Substitutions in a nanobody designed against a DUF3870 domain-containing protein

The starting design is a nanobody (VHH) modelled against an acidic patch of loops and helices on a DUF3870 domain-containing protein from Actinomycetes. The target sequence may represent just one domain of that protein. All structures and binding effects described here are computed predictions rather than measurements.

Target sequence: MPTIYLTGEAKSPSNNPITTQWGLFFVGLVVNTESHVIVEADCSATLPLTIRFVRELLEGHSLLEDDALIESITERYHGSSQKALAAAVRNASAKYRDLTADPTAQPDTHPPARD

Starting nanobody, numbered sequentially rather than by an antibody scheme: QVQLVESGGGLVQAGGSLRLSCAASGLTFSKYSVAWFRRAPGKEREFVAAIGPSGRSTYYADSVKGRFTISRDHAKNTVSLQMNSLRPEDTAVYYCAATLSFRFAELITPETFDYWGQGTRVTVSA

Predicted complex (target, then binder):
Amino acid sequence: MPTIYLTGEAKSPSNNPITTQWGLFFVGLVVNTESHVIVEADCSATLPLTIRFVRELLEGHSLLEDDALIESITERYHGSSQKALAAAVRNASAKYRDLTADPTAQPDTHPPARD
Amino acid sequence: QVQLVESGGGLVQAGGSLRLSCAASGLTFSKYSVAWFRRAPGKEREFVAAIGPSGRSTYYADSVKGRFTISRDHAKNTVSLQMNSLRPEDTAVYYCAATLSFRFAELITPETFDYWGQGTRVTVSA
């Protein structure tokens, strides 16, 4: 089964740094590791309509295309969390690239079980 | 004024290799997904391979996986298709195409592409 789950996180703009849950925005992604396509997406927005729209923006696209995903967010997602969503997606893409780095491009890399 | 120009086609014996190139003018390829499609005589276009805007996302038809490699060079504004272990069944006119979409289902569908090259012929002899 070639799918994995990962999250991307970002700090939302907030005047209330003490309330931890209010200052963090995240996305949860199920990704096919062969195609790198986001199979399923979810996020920490509260409105079901917002969550559905974020799913439409992300699902079916490669997580490796973080610049294109962020451009789509900028153009189509005009919510107060726009920058946080974009940052969370960038964070998820970076984590994913670290998890799936090509060992043949780095012939001295150790087996994943040691890291 | 957008133009896509394919090159690198020709006649090759089965088991051989060819490298196709797609060069763009009038647009910046780095914003586009690029795909190769092919058309054998009397058949409809079929998907061969695609590459996303960053160059990190690649997709292949099952019939070419392991034999063909798509890549892109943003500095040269080109996309290439390295075709190894060629078979007579690979004989076709090969077209490159470009779209701003990066959704996988759209990258394998010829109707979603906005710009097309005129094609380059590949003939693989037995």

The nanobody's CDR2 loop surrounds target Glu65: Pro53 rests against it, Ser54 and Ser57 hydrogen-bond to it, and Arg56 forms a salt bridge with neighbouring target Asp66. In CDR1, Lys31 pairs with target Glu71. In CDR3, Phe102 lies against target His61, Glu65, Ala68 and Leu69, while Arg103 and Phe104 engage the loop around target Gly60. Each design is built on and compared with the reference, the best design so far, which is initially this nanobody.

1. Pro53Arg, in CDR2, is predicted to destabilize the complex. Proline lays a compact ring against target Glu65, whereas the arginine variant cannot be placed reliably. A positive charge might seem to suit a glutamate, but proline's small size and backbone restraint probably matter more. The reference is unchanged.

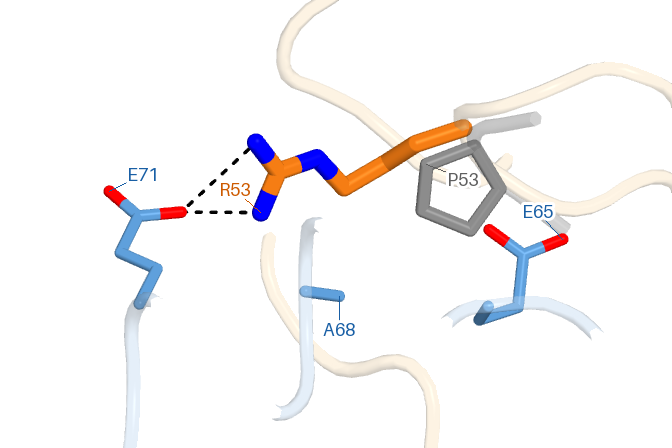
Pro53Arg near target Glu65, Ala68 and Glu71, with the old side chain gray, the new one orange and target residues blue. Only one of the repeated predictions is pictured each time, with dashes for its possible hydrogen bonds; the text follows the consensus of the predictions, so the two can differ.

2. With Ser57Tyr, in CDR2, predicted binding is greatly reduced. Serine hydrogen-bonds to target Ser62 and Glu65, and no dependable arrangement emerges with tyrosine. Tyrosine also carries a hydroxyl, but its ring probably holds that group too far out to reproduce those bonds. Ser57 stays.

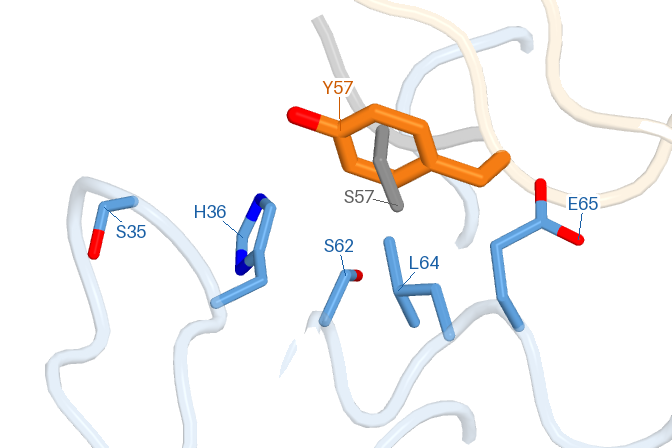
Ser57Tyr beside target Ser35, His36, Ser62, Leu64 and Glu65.

3. Ser57Lys underperforms by a wide margin in silico and is discarded. Lysine could in principle trade serine's hydrogen bond to target Glu65 for a salt bridge, yet the binding mode becomes uncertain. Together with the tyrosine result, this suggests that the position has little room for a large side chain.

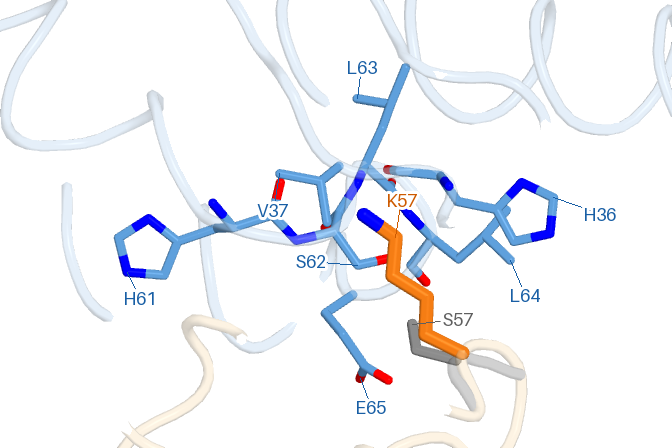
Ser57Lys laid onto the reference pose, among target His61, Ser62, Leu64 and Glu65.

4. Arg103Thr, in CDR3, is predicted to destabilize the complex severely. Arginine lies along target Gly60 and His61 and hydrogen-bonds to the backbone of target Glu56 and Glu59. The variant's contacts are unresolved, but short, branched threonine probably cannot span the same distance. Arg103 is retained.

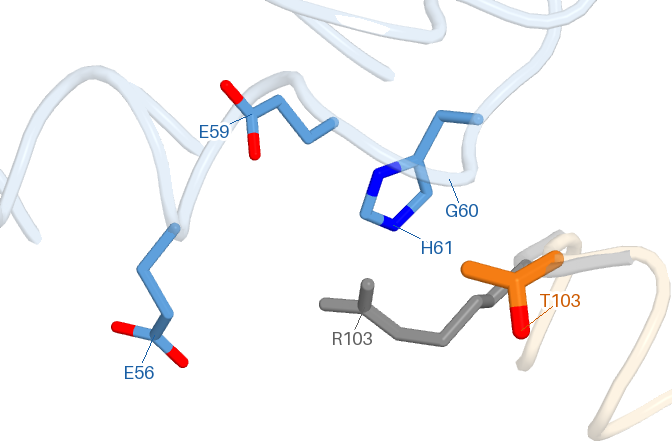
Arg103Thr superimposed on the reference pose, with target Glu56, Glu59, Gly60 and His61.

5. Ser54His, in CDR2, sharply reduces predicted binding. Serine holds target Glu65 through both its backbone and its hydroxyl, a compact way of gripping a carboxylate. The larger imidazole probably cannot keep this geometry, although the modelled complex is too uncertain to show it. The reference stands.

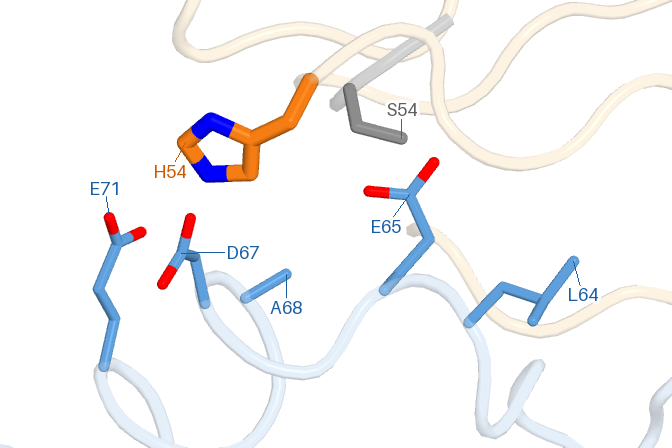
Ser54His near target Leu64, Glu65, Asp67 and Ala68.

6. Pro53Asn + Ser54Asp + Arg56Lys + Arg103Gly, spanning CDR2 and CDR3, greatly underperforms in silico and is set aside. No credible placement is found. Aspartate would bring negative charge beside target Glu65, glycine removes the side chain that reaches the target backbone, and lysine may not reproduce Arg56's bonds to target Leu64 and Asp66. The loss cannot be assigned to any one substitution.

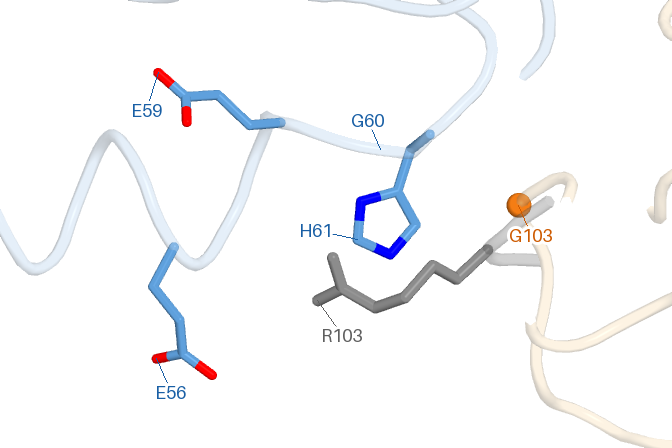
Arg103Gly laid onto the reference pose, beside target Glu56, Glu59, Gly60 and His61.

7. Phe104Leu, in CDR3, is predicted to stabilize the complex and becomes the reference. Like phenylalanine, leucine rests against target Val37 and makes a backbone-to-backbone hydrogen bond with target Gly60, so these contacts alone do not explain the gain. The nanobody shifts on the target, suggesting that the smaller hydrophobic side chain lets it settle more favorably.

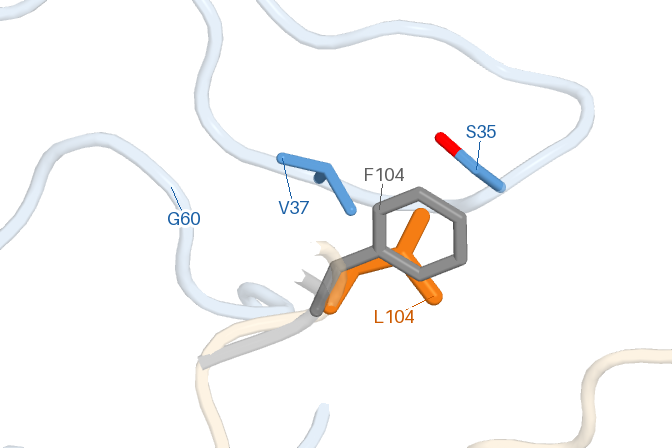
Phe104Leu with target Ser35, Val37 and Gly60.

8. Tyr59His, in CDR2, reduces predicted binding. Tyrosine sits against target Ser35, whereas histidine only grazes target Ser35 and Val37. The hydrogen bond from nanobody Ser57 to target Ser62 also disappears, so the larger ring may both cover the surface and help position its neighbours. Tyr59 is kept.

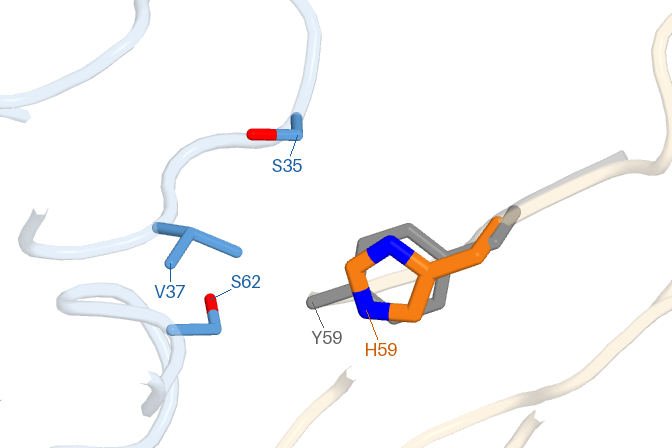
Tyr59His beside target Ser35, Val37 and Ser62.

9. Leu100Arg, in CDR3, outperforms the reference in silico and is carried forward with Leu104. Leucine has no persistent contact with the target, but arginine forms a salt bridge with target Glu71, the helix residue that pairs with nanobody Lys31. Its length and positive charge probably allow this position to join the interface.

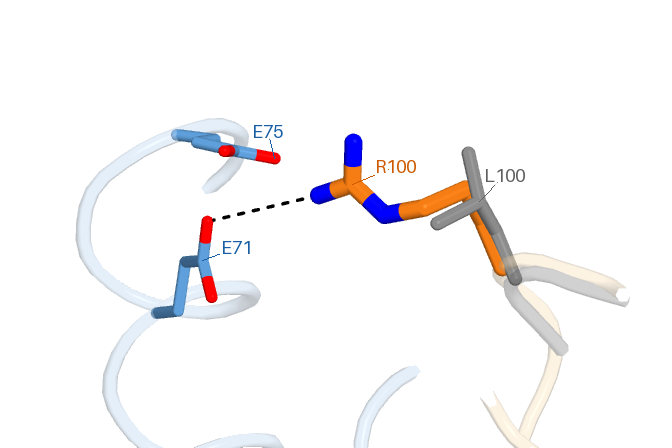
Leu100Arg near target Glu71 and Glu75.

10. For Ser54Asp + Ser57Thr + Arg100Ser + Arg103Tyr, predicted binding is greatly reduced, and the reference stands. These substitutions alter the serines bonded to target Glu65, remove the charge paired with target Glu71 and replace the arginine bonded to the backbone of target Glu59. Lost polar contacts are a plausible cause, but the geometry is unreliable and the effects cannot be separated.

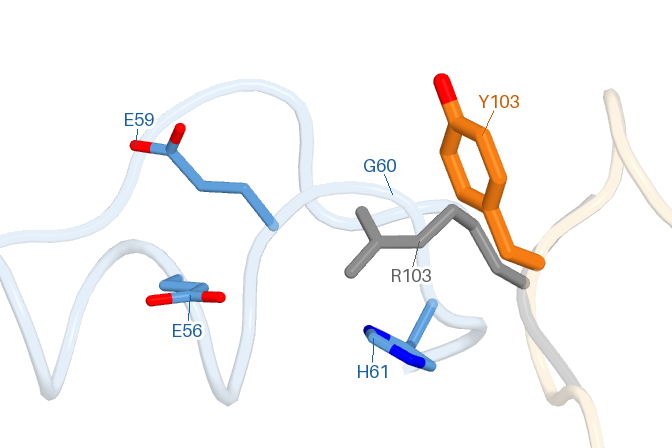
Arg103Tyr superimposed on the reference pose, with target Glu56, Glu59, Gly60 and His61.

11. Phe113Tyr, in CDR3, underperforms in silico and is dropped. Neither residue touches the target consistently, so contacts offer no explanation. The added hydroxyl may disturb how the loop packs against the rest of the nanobody.

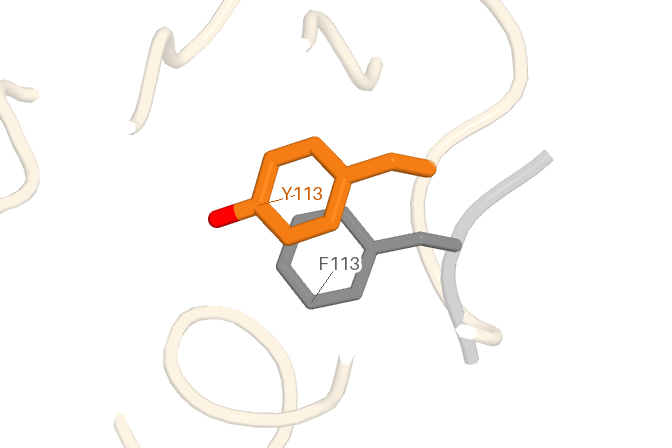
Phe113Tyr, with no target residue close enough to be drawn.

12. Lys31Ile + Ser54Tyr + Ser57His + Arg103Thr, involving all three CDRs, is predicted to destabilize the complex strongly and is not retained. Isoleucine cannot keep the salt bridge to target Glu71, and rings replace the small serines around target Glu65. The nanobody has no well-defined placement. Because Arg103Thr alone is already very unfavorable in design 4, the cost of the other substitutions is unclear.

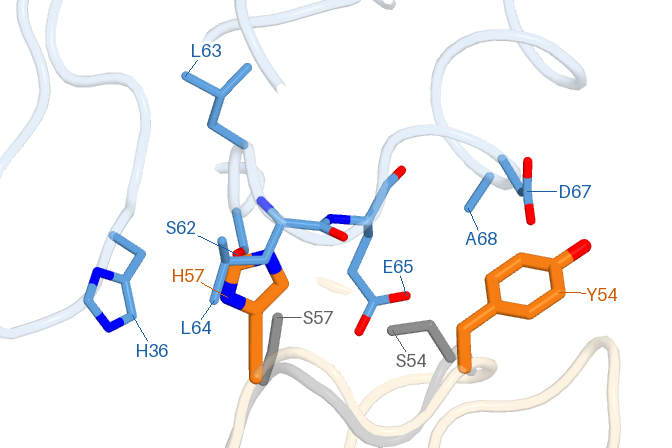
Ser54Tyr + Ser57His laid onto the reference pose, near target Ser62, Leu64, Glu65 and Asp67.

13. Lys31Arg + Pro53Ala + Ser57Thr + Arg100Leu markedly underperforms in silico, falling far below the reference, which is kept. Restoring leucine gives up Arg100's salt bridge to target Glu71. Alanine and threonine may also disturb the fit around target Glu65 by loosening the backbone and adding a methyl group. No trustworthy structure supports these inferences, and the combination obscures individual effects.

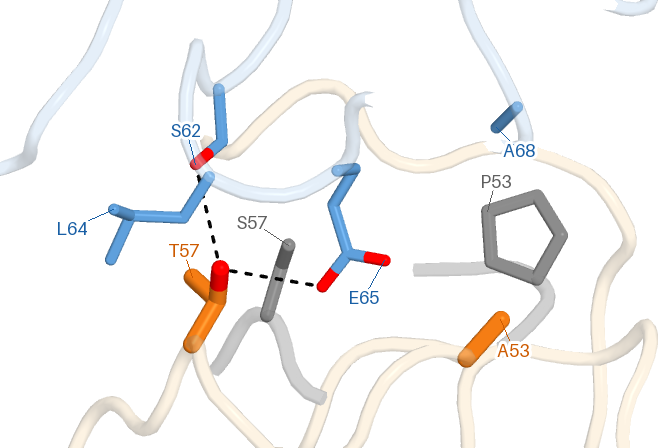
Pro53Ala + Ser57Thr with target Ser62, Leu64, Glu65 and Ala68.

14. With Val34Met + Ser101Thr + Ile108Leu + Thr112Ser, predicted binding is improved, and all four substitutions enter the reference. Position 34 lies in CDR1 and the others in CDR3. None maintains contact with the target before or after, so direct interactions do not account for the result. Together, these conservative changes may adjust the packing that supports the binding loops.

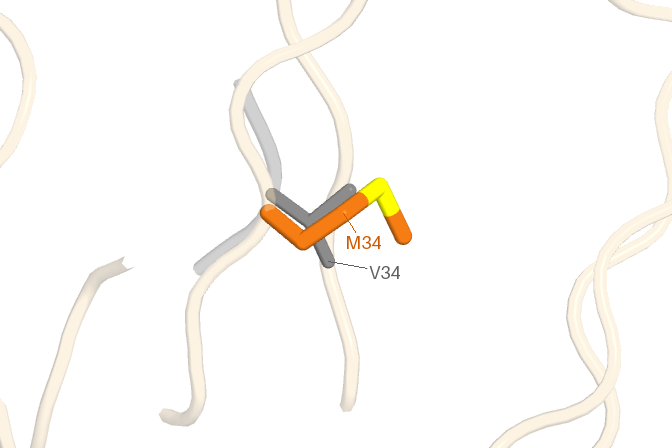
Val34Met, with no target residue near enough to appear.

15. Gly52Lys, in CDR2, is predicted to destabilize the complex severely, and Gly52 stays. Glycine only brushes target Glu65, and the lysine variant cannot be positioned with confidence. Despite the complementary charge, a long side chain probably has no room here, or the loop may need glycine's backbone freedom.

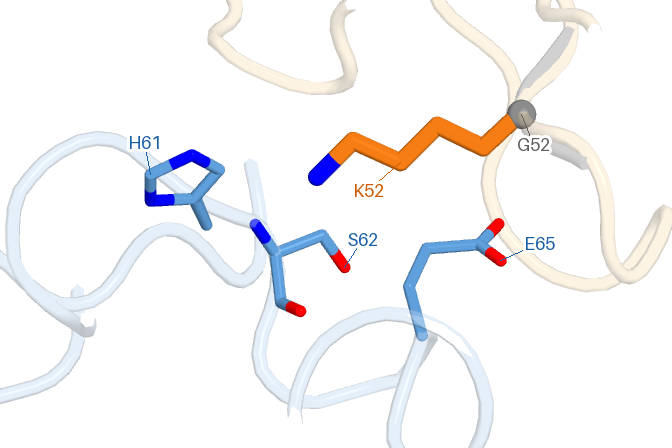
Gly52Lys laid onto the reference pose, beside target His61, Ser62 and Glu65.

The best design overall is design 14, which carries Val34Met + Leu100Arg + Ser101Thr + Phe104Leu + Ile108Leu + Thr112Ser. It far outperforms the starting nanobody in silico, and its interface is predicted with confidence.

Final nanobody: QVQLVESGGGLVQAGGSLRLSCAASGLTFSKYSMAWFRRAPGKEREFVAAIGPSGRSTYYADSVKGRFTISRDHAKNTVSLQMNSLRPEDTAVYYCAATRTFRLAELLTPESFDYWGQGTRVTVSA

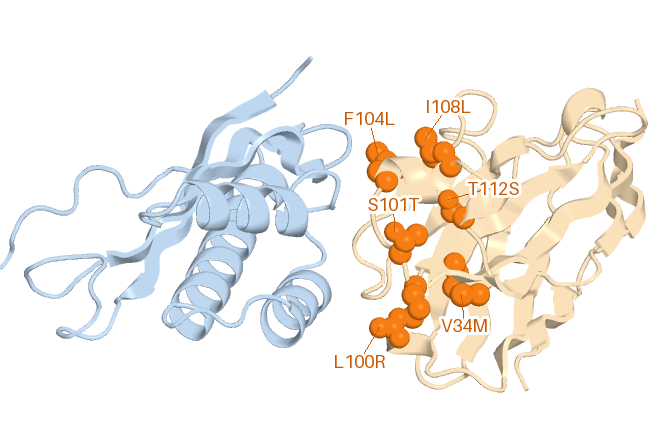
The final complex, with the target pale blue, the nanobody pale orange and side chains that differ from the start as orange spheres.

Against this target, the predictions favor a compact CDR2 around target Glu65, with glycine at 52, proline at 53 and hydrogen-bonding serines at 54 and 57. They favor long, positive side chains where these can reach a partner: Lys31 and Arg100 at target Glu71, Arg56 at target Asp66, and Arg103 at the backbone of target Glu59. Packing comes from Tyr59 on target Ser35, Phe102 on the patch around target Ala68, and leucine in preference to phenylalanine at 104, on target Val37. The roles of Lys31, Arg56 and Phe102 rest on modelled contacts, since none is varied alone. The predictions disfavor replacing Arg103 with a short residue, histidine at 59, tyrosine at 113, and large side chains at 52, 53, 54 or 57, even those whose charge complements the acidic surface.